# Designing a minibinder for ABC-three component system middle component 2

An arginine extends from a helix of our target, ABC-three component system middle component 2, with lysines and valines close by. What should a binder offer a surface that mixes positive charge with hydrocarbon?

Target sequence: MKTARVFNTTFEISLRVILLLDQADSGLDGQTIHAVDFIATYGKAFDISANSPNGDNPYMYCELGARETLTKRALRNLVVKGYVLPVATGRGFLYRTTFAGHRYALSLDTGYAEEYRKAAASALSLIQERGIESVISAIRKNAQRTTSIG

Starting minibinder, 85 residues: MDDLTPQEALQRIARIIAEDGDGSPEGRALIQRAADAHPELREVVARIFEADKEPGSGRFDFSDEDEDEIFDAIFALRARLAAQQ

Predicted starting complex, target first:
Amino acid sequence: MKTARVFNTTFEISLRVILLLDQADSGLDGQTIHAVDFIATYGKAFDISANSPNGDNPYMYCELGARETLTKRALRNLVVKGYVLPVATGRGFLYRTTFAGHRYALSLDTGYAEEYRKAAASALSLIQERGIESVISAIRKNAQRTTSIG
Amino acid sequence: MDDLTPQEALQRIARIIAEDGDGSPEGRALIQRAADAHPELREVVARIFEADKEPGSGRFDFSDEDEDEIFDAIFALRARLAAQQ
């Protein structure tokens, strides 16, 4: 499991996480961050686009779980670098960008970053409208449908 | 480490265990010196060393559950130290 690609994978997630947090109006918990990132990268195949590039097999479930762990590591790395501030609450931590994190997010000025920002904003709006528990339930229900044939 | 605030030393510890997982003798010595210089950090540092499953490997080897608890403790301590300012 430990390869050079694993470090690059955590790094790629950290770039996405700083972009999505910079889109948020308030701090988000780790579960919400993971869900937003998942929706922004796979939800285009489910809800936004007619194409379904990665969403129709058991690998989606394996990647979902593995990405949650990598998302936690990416958040921790962003906190350590000073780009993200953890805010203690009675139920755990909320994460938000620092000024340095905001500046870093702005420096990510590529076509992919622009597309990801839009997808993340849509995912955040969906969660604000429907609530995180409803959205997570829908993701899991979709995943169960893709495995019920086999 | 002696010339860092407790908050700065805590951040250095978090970098050592998070990004590189640097359990080399040099990384471990820096963490131990932080605990020696800053009594506030001793409990967290003890948790780090106790949770490491292969202390001679050159890497910190934590279970996911232990890693979660360690970072929760680090972030909680960071918040307490900031509140004392």

That arginine is the target's R76, and it meets E67, D68, F71 and F75 on the binder's helix 4. From helix 1, binder residues Q11, R15 and E19 reach the target's V80 and K81.

All structures and binding effects here are computed, so experiments might tell a different story. Each mutant is made from the best design so far and compared with it.

## D68Q

What happens when this helix 4 aspartate becomes glutamine?

Prediction: D68Q is predicted to impair binding. Aspartate forms salt bridges with target K72 and R76, whereas the mutant cannot be placed reliably. A longer, uncharged side chain may suit this positive patch poorly. D68 stays.

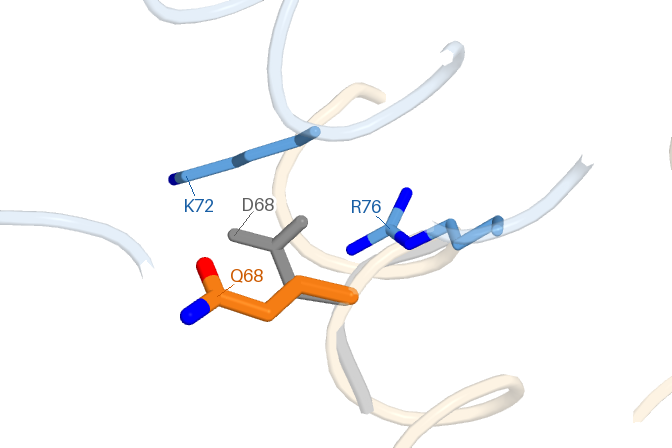
D68Q laid onto the earlier design's pose, with the old side chain gray, the new one orange and target K72 and R76 blue. The close-ups each come from a single predicted structure, whose polar contacts are dashed; the text follows the consensus of the predictions, so the two can differ.

## R15L+D64N

How about leucine at 15 in helix 1, with asparagine at 64 in helix 4?

Prediction: The predicted effect is neutral. Leucine rests against target V80 as arginine does. Binder D64 only grazes target T69, while N64 hydrogen-bonds to target R73. Neither swap is kept.

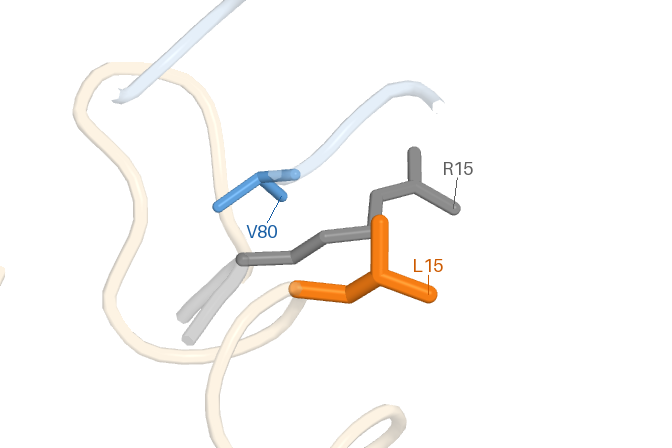
R15L beside target V80.

## D68N

Suppose position 68 takes asparagine?

Prediction: Modelled binding is essentially unchanged. The salt bridges to target K72 and R76 give way to a hydrogen bond with R76. Asparagine and glutamine are both uncharged, so their different outcomes suggest that length matters more than charge here. We retain D68.

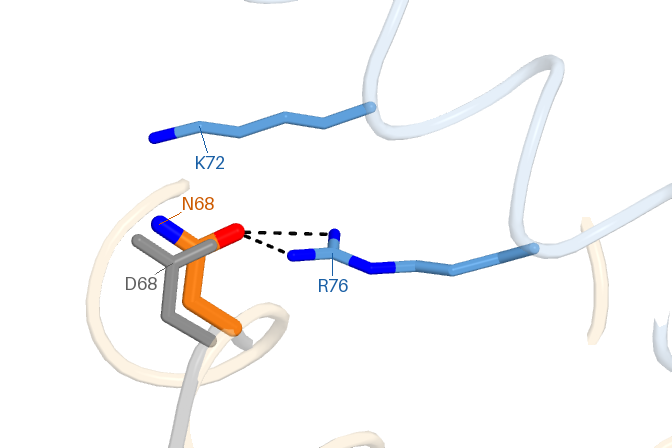
D68N with target K72 and R76.

## A18L

What does a larger side chain do at position 18 of helix 1?

Prediction: A18L is predicted to improve binding. Alanine scarcely reaches target N77 and V80, but leucine lies against them and R76, probably filling spare room. Binder Q11 also gains packing with target V80, and binder R78 with target P86. A18L is carried forward.

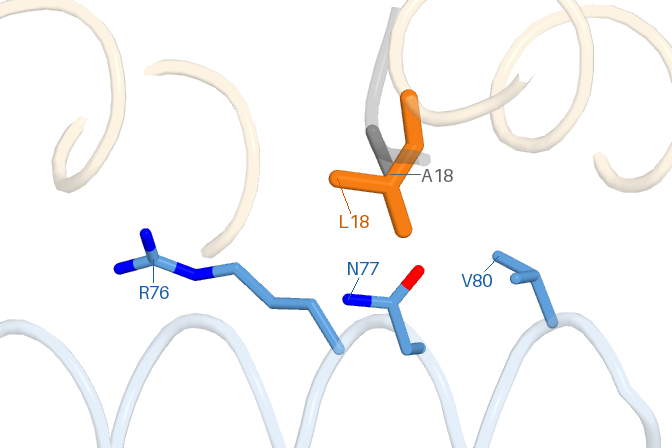
A18L with target R76, N77 and V80.

## E67T+D68W

What if threonine and tryptophan replace these neighboring acids on helix 4?

Prediction: The predicted effect is strongly negative. The acids form salt bridges within the target's K72, R73 and R76 patch, and the mutant has no dependable pose. Lost charge or added bulk could be responsible, but we cannot separate the swaps. Both are dropped.

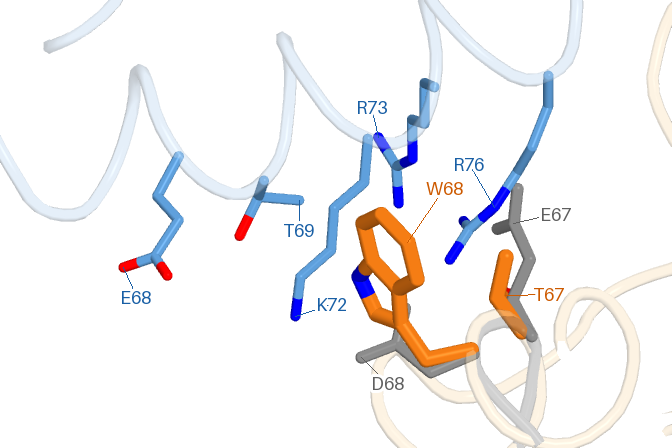
E67T+D68W laid onto the earlier design's pose, with target E68, T69, K72, R73 and R76.

## D66T

And threonine at position 66 of the same helix?

Prediction: This swap is predicted to impair binding greatly. Neither residue holds a lasting contact with the target, so contacts do not explain the result. The mutant is set aside.

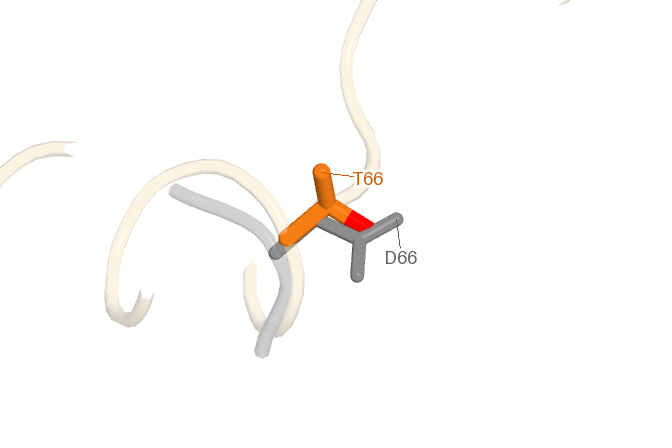
D66T, with no target residue near enough to draw.

## R78M

How does methionine compare with arginine at position 78 of helix 4?

Prediction: Here the predicted effect is large and positive. Arginine touches target P86, while methionine reaches target V79 too. Binder A76 gains contact with target F93, and binder A79 with target V87 and A88. A flexible, uncharged chain plausibly lets the helix settle against this nonpolar surface. R78M joins A18L.

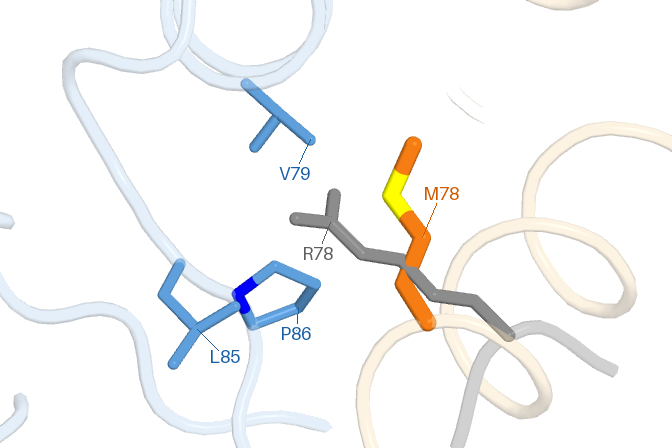
R78M with target V79, L85 and P86.

## R15I

What follows from isoleucine at position 15 of helix 1?

Prediction: R15I is predicted to impair binding severely. Packing against target V80 survives, but arginine's hydrogen bond to its backbone goes. Binder Q11 loses its bond to the target's V79 backbone, and binder E19 loses contact with target V80 and its salt bridge to K81. Since leucine is tolerated in R15L+D64N, isoleucine's branching near the backbone may be the trouble. R15 remains.

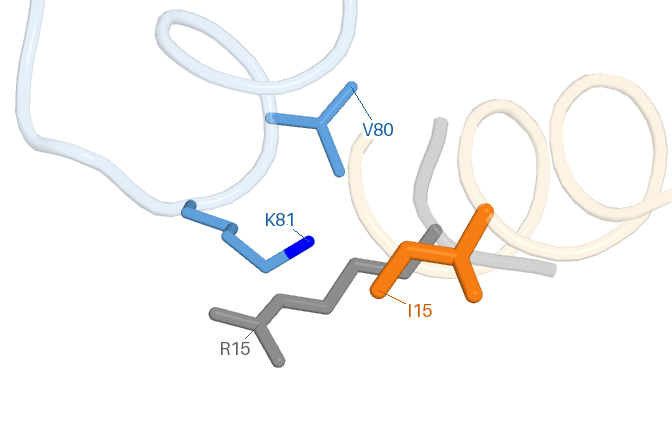
R15I with target V80 and K81.

## I17V+D66T

What if valine at position 17 of helix 1 accompanies D66T?

Prediction: The pair is predicted to improve binding. Neither position steadily touches the target, before or after. Binder L18 even loses packing with target R76 and N77, and binder E19 with target V80, so contacts leave the gain unexplained. The earlier D66T mutant also lacks R78M, which prevents us from crediting I17V alone. Both swaps are carried forward.

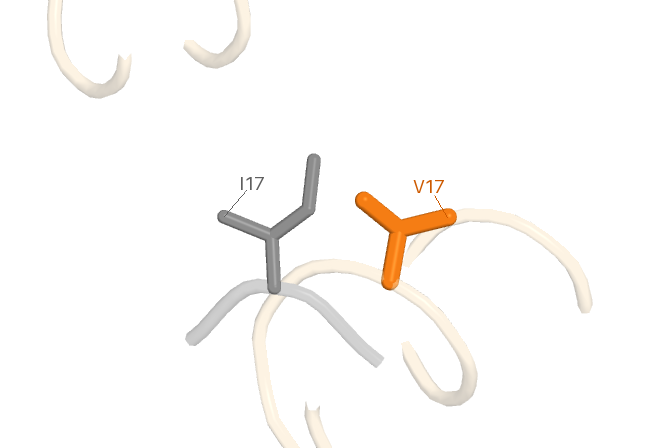
I17V, with no target residue close enough to show.

## R15L+E19Q

What happens when both these helix 1 positions lose their charge?

Prediction: Binding is predicted to stay about level. Leucine keeps arginine's contact with target V80 but lacks its hydrogen bond, now to the K81 backbone. Glutamine replaces glutamate's salt bridge to target K81 with a hydrogen bond, perhaps an adequate substitute. Neither swap is adopted.

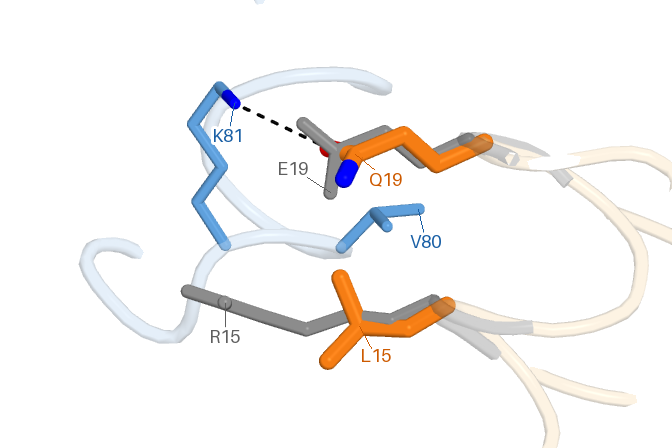
R15L+E19Q with target V80 and K81.

## Q11I

How does isoleucine fare at position 11 of helix 1?

Prediction: Its predicted effect is sharply negative. Glutamine hydrogen-bonds to the backbone of target V79 and V80, which a hydrocarbon side chain cannot do. Isoleucine meets target P86 instead, and the binder shifts. Binder R15 and L18 lose packing with target V80, although binder E19 gains it with V80 and K81. Binder D68 trades target K72 for R73. We keep Q11.

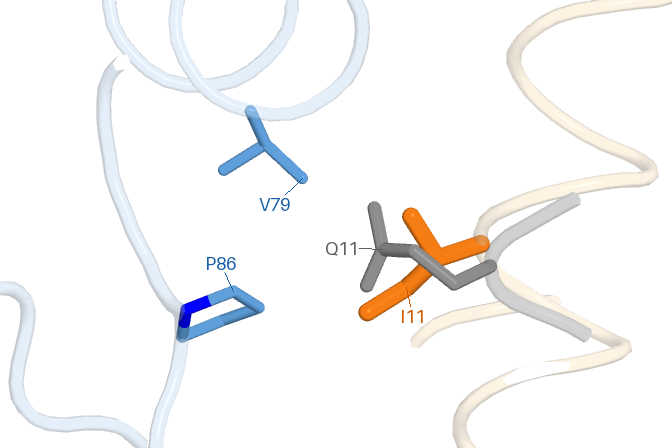
Q11I with target V79 and P86, the old binder laid onto the new pose.

## L18V

What about valine at position 18 of helix 1?

Prediction: L18V is predicted to impair binding. Leucine touches target V80, while valine makes no persistent contact. Like alanine, it seems too short to span the gap well. Leucine stays.

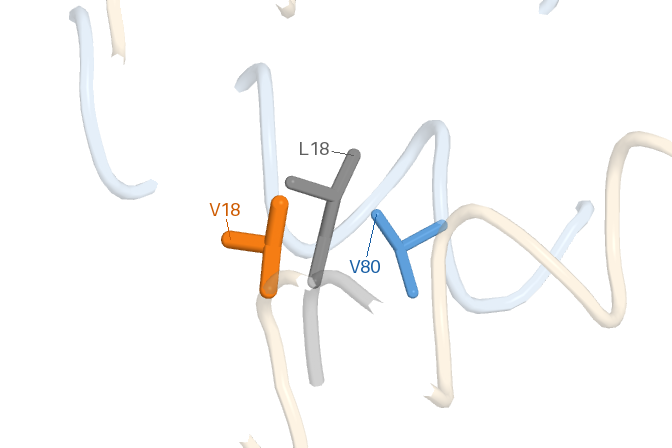
L18V beside target V80.

## F71I

What if isoleucine replaces this aromatic residue on helix 4?

Prediction: Little change in binding is predicted. Either side chain lies against target R76. Binder D68 loses its salt bridges to target K72 and R76, but R76 gains a salt bridge from binder E67, plus packing and a backbone hydrogen bond from binder L18. These changes may offset one another. F71 is retained.

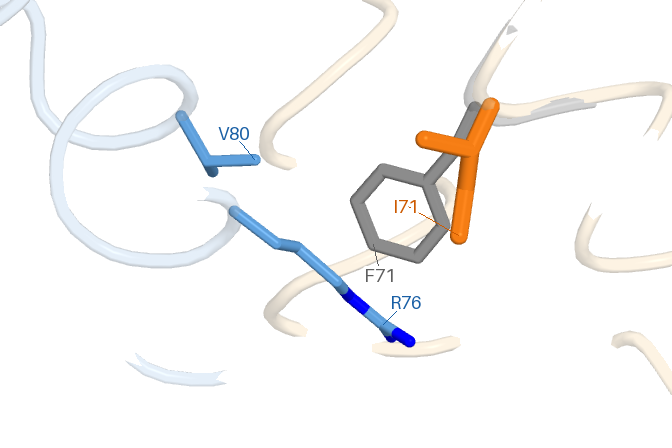
F71I with target R76 and V80.

## Q11V

How does the smaller valine do at position 11?

Prediction: Q11V is predicted to impair binding substantially. Packing against target V80 replaces the hydrogen bonds to the V79 and V80 backbone. Binder L18 loses target V80, and binder D68 loses target K72. New contacts from binder D64 to target R73 and binder A79 to target F93 apparently cannot compensate. Together with Q11I, this suggests that glutamine anchors helix 1, and it stays.

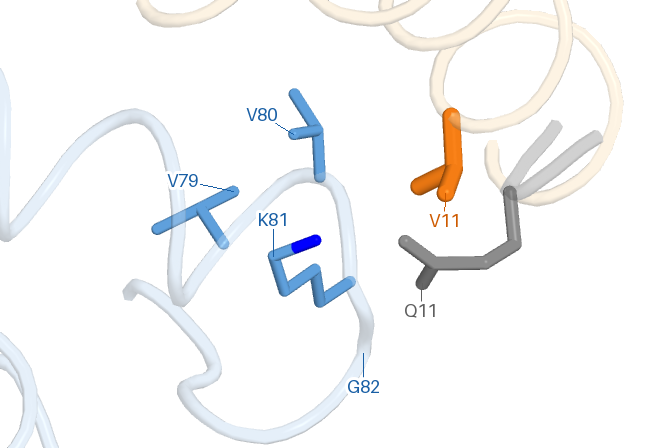
Q11V with target V79, V80, K81 and G82.

## E19Q

What does E19Q do by itself?

Prediction: The predicted effect is negligible. Glutamate's salt bridge to target K81 disappears, and glutamine leans on target V80, which binder L18 no longer touches. That salt bridge appears dispensable, but the swap is not carried forward.

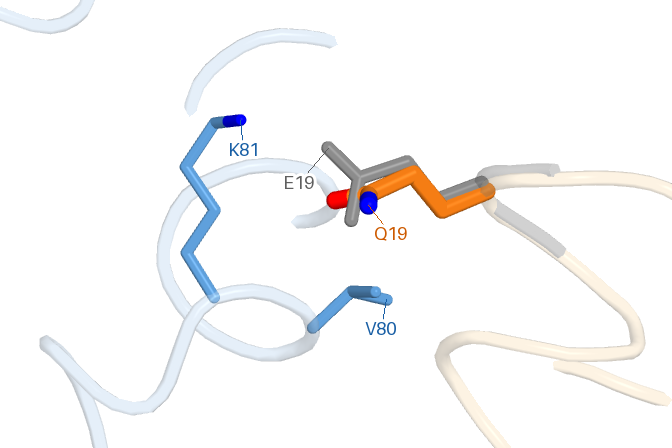
E19Q with target V80 and K81.

## Q11E+L18K

Suppose helix 1 takes glutamate at 11 and lysine at 18?

Prediction: A large negative effect on binding is predicted. Binder Q11 bonds to the target's V79 and V80 backbone and L18 covers V80, but the mutant's placement is uncertain. Charged glutamate cannot donate hydrogen bonds as glutamine does, and lysine brings charge to a nonpolar contact. Either could be responsible, and neither is kept.

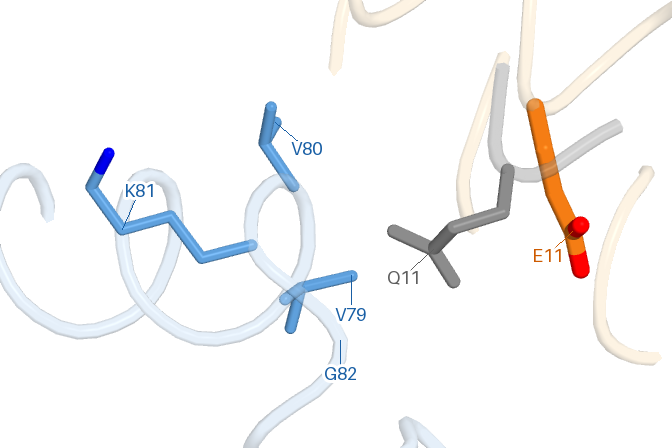
Q11E with target V79, V80, K81 and G82.

## The resulting design

The overall best design is I17V+A18L+D66T+R78M. It is predicted to bind far better than the start, and its interface is modelled with confidence.

Final sequence: MDDLTPQEALQRIARIVLEDGDGSPEGRALIQRAADAHPELREVVARIFEADKEPGSGRFDFSDETEDEIFDAIFALMARLAAQQ

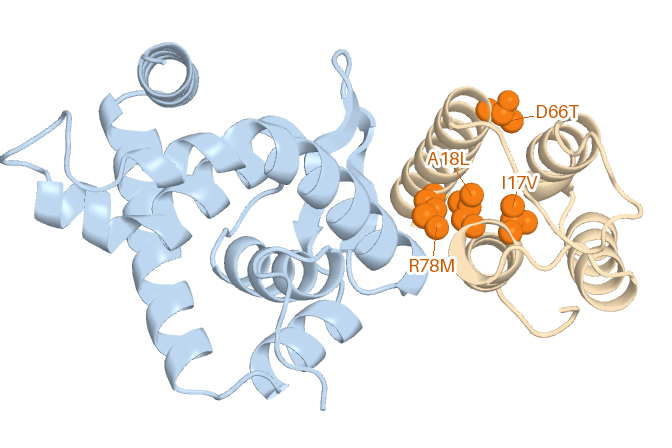
The whole final complex, with the target pale blue, the binder pale orange and side chains that differ from the start as orange spheres.

## What does this target want?

On the binder's helix 1, the predictions favor glutamine at 11 to bond with the target's backbone, and leucine at 18 to reach target V80. Position 19 accepts glutamate or glutamine, and 15 accepts arginine or, in the pairs tried, leucine.

On helix 4, they favor a short polar residue at 68, aspartate or asparagine, and phenylalanine or isoleucine at 71, all facing target R76. Methionine at 78 suits target V79 and P86. Binder F75, A76, A79 and A82 extend the nonpolar contact across the target's strands, although no swap tests them.

The predictions disfavor isoleucine or valine at 11, isoleucine at 15, short side chains at 18 and glutamine at 68, along with Q11E+L18K and E67T+D68W. They support D66T only in the company of I17V and R78M, so even a position without steady target contacts needs judging within its own design.